Side-chain changes in a minibinder against a Bacillales thioesterase

The target, a thioesterase from Bacillales, has the sequence: MYETQVKVRFCETDALGHINNTSYFIYLEEARIAFFEEMGASMHTEKWEYILASTKCDFVAQGYFNQVLMIKTFVSNVGNKSFTIGHEITDSKTGSLIAKGEAVIVYFDFDAQKSVSIPADIKQFLMNYKVAV

The starting 86-residue minibinder has the sequence: GRLATSAEAFDLANRLLRAFSGFPPHSAEVRFDFPGNALLTLRFREGSAAAARAGVEPEPDSDPDFVDLRIFALREAEPLRYRILN

Backbone model:
């Protein structure tokens, strides 16, 4: 799995110090961007064109101000034109599960304005991060 | 790389979730349609305090453990424009 960390800031929490629901989607996006940047570096390319078809967060336990979150990123499915990224958000100190994320990504040709098949080299990179479901 | 589509999708999801902040669902999902609008699904456990606060009723033929609040929202509207579907 690909790993990133995020420290919860005060503005990302409510008056009780709990992470706002919306803040989780910020963390998921940051983890997804980091994963895409790793893919670009691995392929020695700066051209990666994707659209987000959907994003989902499962809220398992409360997260808190000043907590350091570990975000694990993996691939749960690789299709012909799309793939699914999964995330697990845990407390970096205890390993306790806080949230789960999911994103469906479509490989997209912006010039043609249509989805296209995932290139073989990108598909191989995604398969290296694929987990059994 | 290109992040414009992800940034736009993220902004819309945040606007939707802020409109319904203050109750902790079991899950939240945003799906985007091709006109650029969003469908937000907030899923609550049946019988939970959160479901009661949201005022969501079970639908026939739905998963009996959960109740969903579905919100259709217009992309990039200011102020946020939406319609509750259930």

The site centres on a target strand, Leu52 to Phe59, which pairs with the binder's first strand through backbone hydrogen bonds. Beside it, the target's helical Thr22 and Phe25 meet the binder's first helix. All structures and outcomes here are computed, so they are plausible estimates rather than measurements. Each mutant is made from and compared with the best design so far, called the template.

1. R2Q and F32S replace a loop arginine that forms a salt bridge with target Glu49 and touches Phe110, and a strand phenylalanine resting on target Leu52. Together they are predicted to leave a far poorer binder. No reliable pose emerges, so the lost charge, the lost ring or both may be responsible.

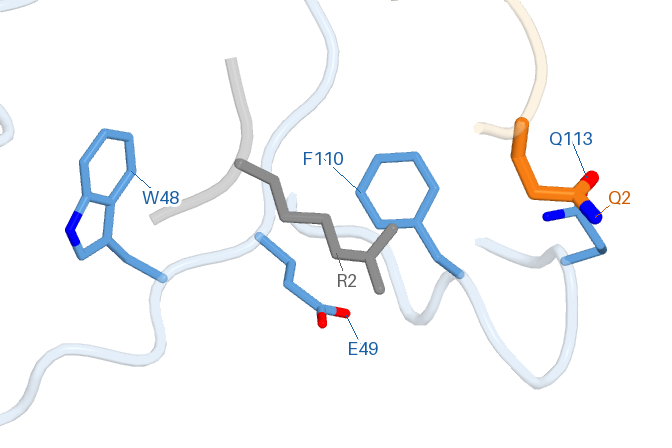
R2Q, overlaid on the template's pose, near target Glu49 and Phe110, with the old side chain gray, the new orange and target residues blue. Dashes in these pictures mark polar contacts in a single prediction; a bond that most other predictions lack is treated as absent in the text.

2. N14L and H26V alter a helix asparagine that grazes target Thr22 and Phe25, and a strand histidine backbone-paired with target Phe59. The modelled grip tightens, and this mutant becomes the template. Binder Leu14 settles against target Thr22 and Phe25, while the valine keeps the pairing. Added nonpolar contact and valine's preference for strands could each contribute.

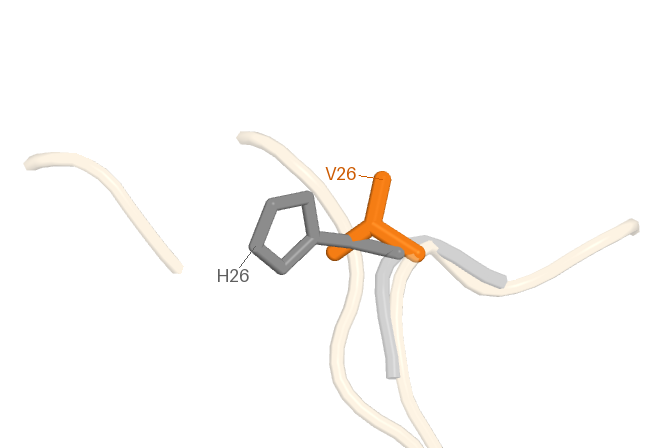
H26V, with no target residue close enough to draw.

3. A9R lengthens a helix residue that has no steady target contact. Given this change, the design will likely bind far better, and it is carried forward. The arginine lies against target Ile51 and hydrogen-bonds to the Leu52 backbone, while binder Ser6 gains bonds to the target backbone at Tyr50 and Leu52. These probably anchor the helix, outweighing contacts lost by binder Gly1 and Arg2.

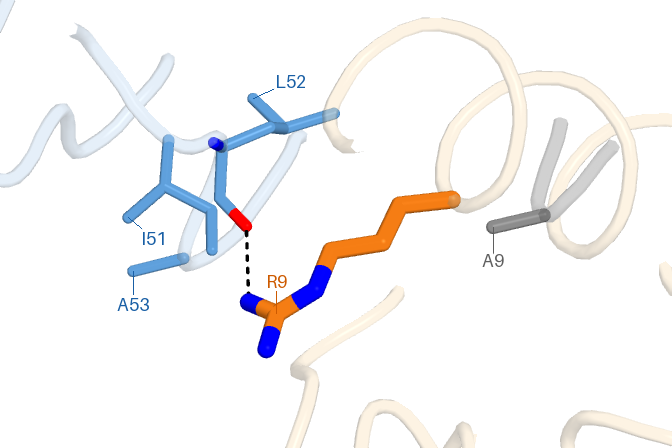
A9R beside target Ile51, Leu52 and Ala53.

4. T5S removes a methyl group from a loop residue touching target Ile51 and Phe110. The predicted hold is about the same, and the template stays. Serine retains only the Phe110 contact, suggesting that the other adds little.

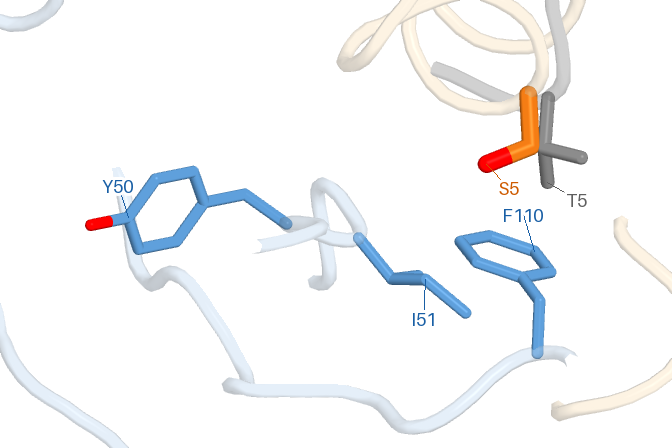
T5S beside target Tyr50, Ile51 and Phe110.

5. L14S puts a small polar residue in place of the helix leucine, which now leans on target Ile26. The modelled complex is essentially unaffected, so leucine remains. Serine makes no steady contact, while binder Leu3 reaches target Phe108 and Gln113. Either these contacts compensate or position 14 contributes little.

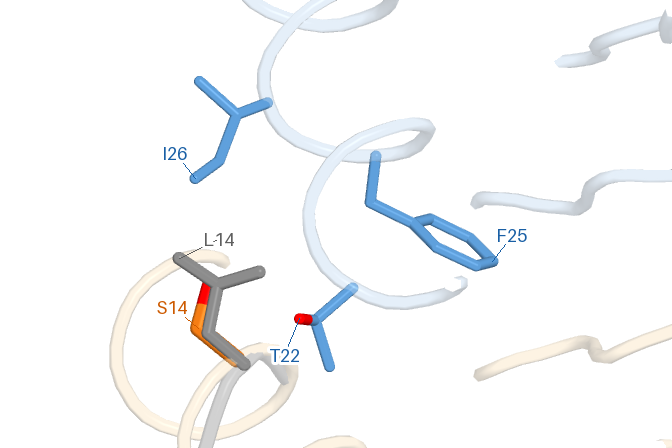
L14S near target Thr22, Phe25 and Ile26.

6. R9K substitutes another positive residue for the arginine that meets target Ile51 and the Leu52 backbone. It is predicted to make a poorer binder. Lysine keeps both interactions, so these do not explain the decline; arginine's broad, flat guanidinium group may offer better hydrogen-bond geometry.

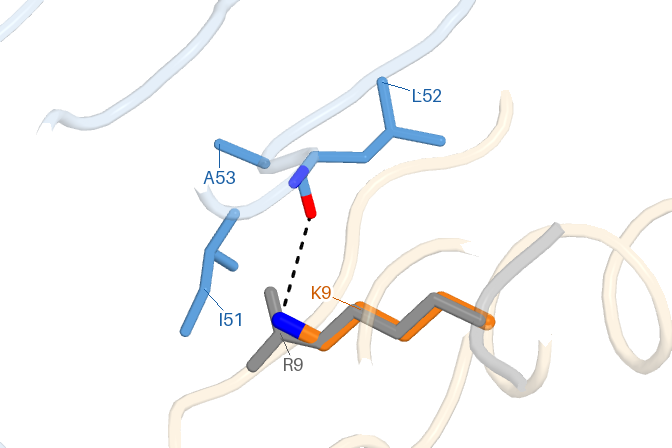
R9K beside target Ile51, Leu52 and Ala53.

7. L3A shortens a loop leucine with no stable partner on the target. The computed grip tightens, and the change joins the template. Alanine sits against target Phe108, its backbone hydrogen-bonding to target Gln113, and binder Arg9 gains contact with target Leu52. The smaller side chain may let the loop settle more easily.

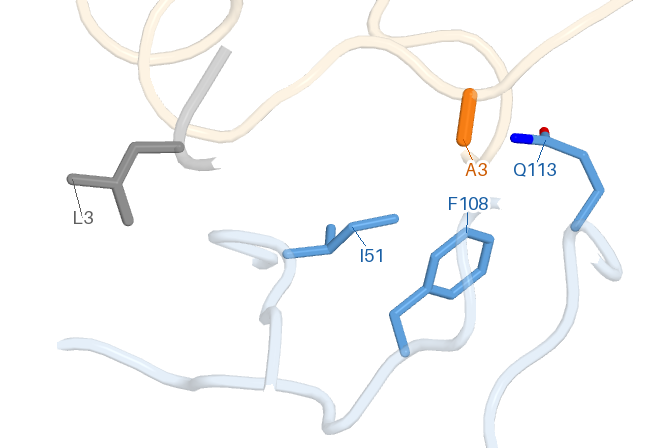
L3A near target Phe108 and Gln113, with the old binder overlaid on the new pose.

8. F34T removes a loop aromatic ring that rests on target Phe108. With it, the design will likely bind much as before, and the template is retained. Threonine has no steady contact, so the ring appears dispensable.

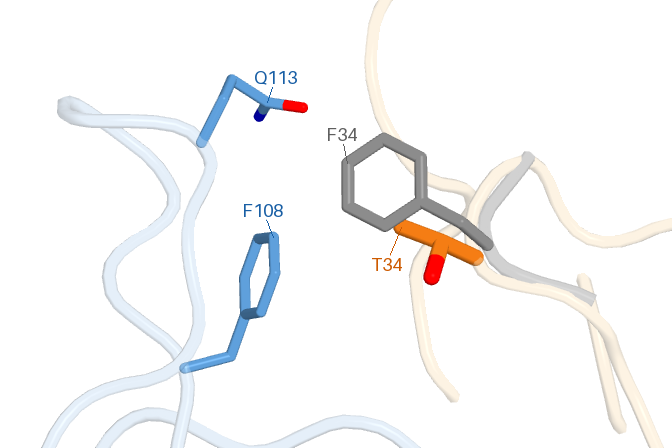
F34T near target Phe108 and Gln113.

9. S27M extends a strand residue that touches target Asp58. The expected hold is essentially unchanged, and serine stays. Methionine reaches target Lys56 as well, but lying across two charged side chains probably buries little nonpolar surface.

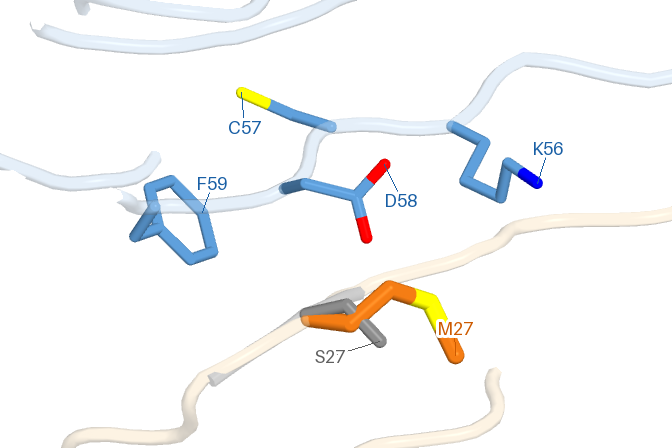
S27M beside target Lys56 through Phe59.

10. R18E reverses the charge of a helix residue lying against target Thr22. The modelled complex is about as stable, and the change is not kept. Glutamate only brushes that threonine, suggesting that neither contact nor charge matters much here.

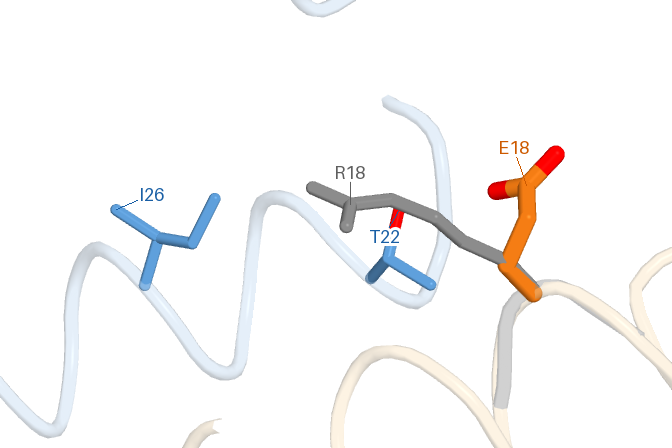
R18E near target Thr22 and Ile26.

11. S6I and V30Q replace the helix serine bonded to the target backbone at Tyr50 and Leu52, and a strand valine paired with target Thr55. The pair is predicted to give a far poorer binder. Isoleucine touches both of the serine's partners but loses the hydrogen bonds, while glutamine preserves the pairing. The missing hydroxyl is a plausible cause, although V30Q may share the cost.

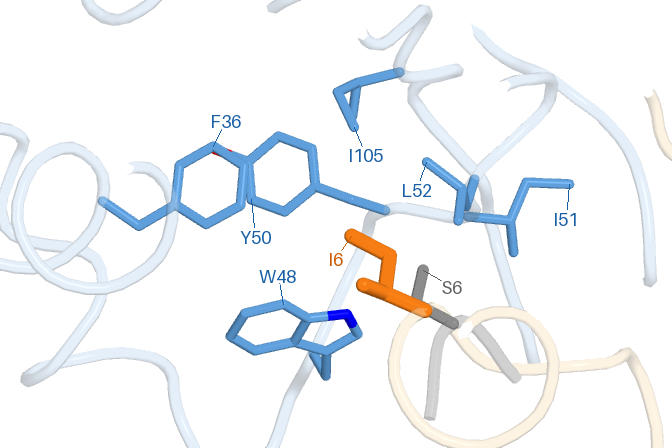
S6I among target Trp48, Tyr50, Ile51 and Leu52.

12. F10G and L17S shrink two helix residues: a phenylalanine touching target Phe25, Ile26, Glu29 and Leu52, and a leucine on target Phe25. The predicted grip loosens. Glycine scarcely reaches the target, and serine hydrogen-bonds to target Thr22. Reduced nonpolar contact or glycine's tendency to unsettle helices could account for this.

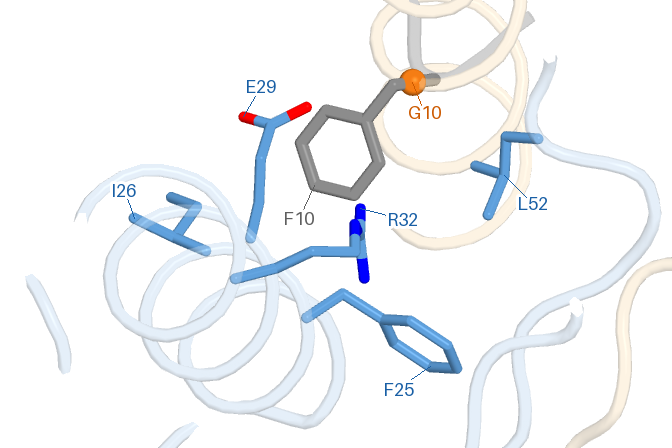
F10G near target Phe25, Ile26, Glu29 and Leu52.

13. F10Q alone exchanges that same phenylalanine for a polar amide. The mutant will likely bind about as well, so the template stands. Glutamine touches target Glu29 and hydrogen-bonds to target Arg32 and the Phe25 backbone. These bonds may make up for the lost ring.

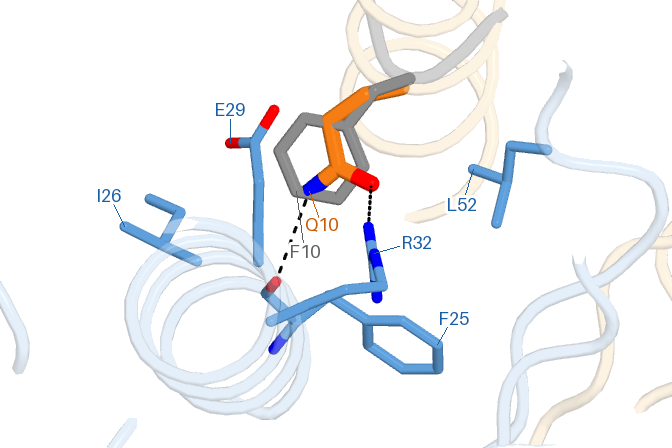
F10Q beside target Phe25, Glu29 and Arg32.

14. R9L and F10D replace the arginine on target Ile51 and Leu52, along with the neighbouring phenylalanine. The modelled complex is destabilized. Leucine touches target Leu52 without the hydrogen bond, and aspartate forms a salt bridge with target Arg32 but sits near the like-charged Glu29. The lost bond and the repulsion may both contribute.

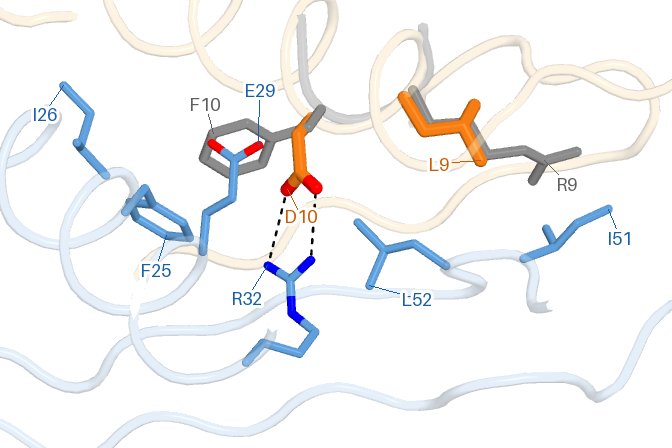
R9L and F10D near target Glu29, Arg32, Ile51 and Leu52.

15. R9M puts a long, uncharged side chain where arginine meets target Ile51 and Leu52. The predicted hold is far weaker. Methionine finds no steady contact, binder Ala3 leaves target Phe108 and Gln113, and binder Ser6 loses its bond to target Tyr50. Arginine thus seems to help position this whole end of the binder.

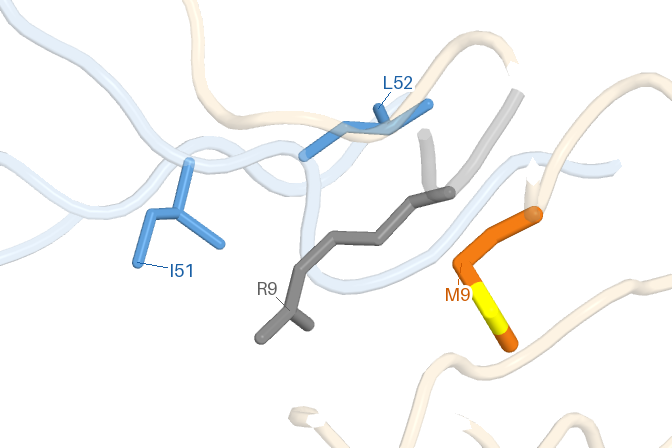
R9M near target Ile51 and Leu52.

16. L14I moves the branch point of the helix side chain touching target Ile26. It is predicted to leave binding about the same, and leucine is retained. Isoleucine only skims target Thr22, Phe25 and Ile26, again suggesting a tolerant position.

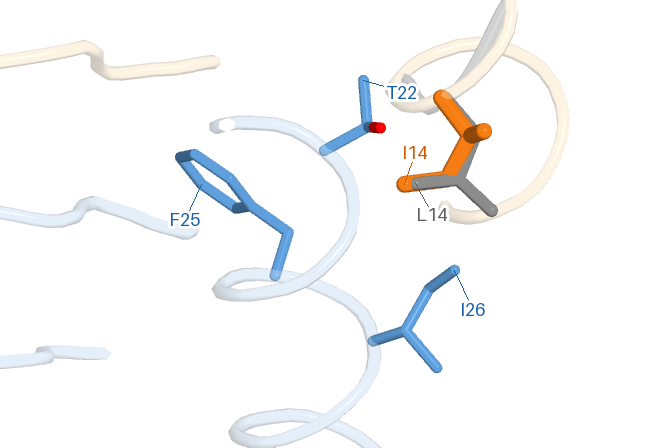
L14I near target Thr22, Phe25 and Ile26.

The best design is mutant 7, which carries L3A, A9R, N14L and H26V and is predicted to bind far better than the start. Its sequence is: GRAATSAERFDLALRLLRAFSGFPPVSAEVRFDFPGNALLTLRFREGSAAAARAGVEPEPDSDPDFVDLRIFALREAEPLRYRILN

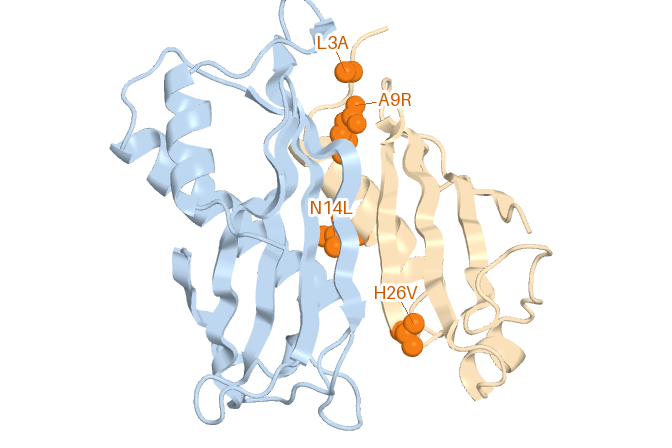
The final complex, with the target pale blue, the binder pale orange and side chains that differ from the start as orange spheres.

The predictions favor a binder whose strand, Val26 to Phe32, pairs with the target backbone from Ala53 to Phe59, and whose helix hydrogen-bonds to the target backbone at Tyr50 and Leu52. The clearest preference is for arginine at binder position 9. A small hydrogen-bond donor appears to suit position 6, and nonpolar side chains suit 17 and 32, over target Phe25 and Leu52 respectively, although those three inferences rest on paired changes. Alanine is favored over leucine at binder position 3, position 10 accepts phenylalanine or glutamine, and positions 5, 14, 18, 27 and 34 tolerate the single changes tried. The predictions argue against replacing binder Arg9, even with lysine, and more tentatively against removing the binder's Ser6 hydroxyl or Phe32 ring, or shrinking positions 10 and 17 together.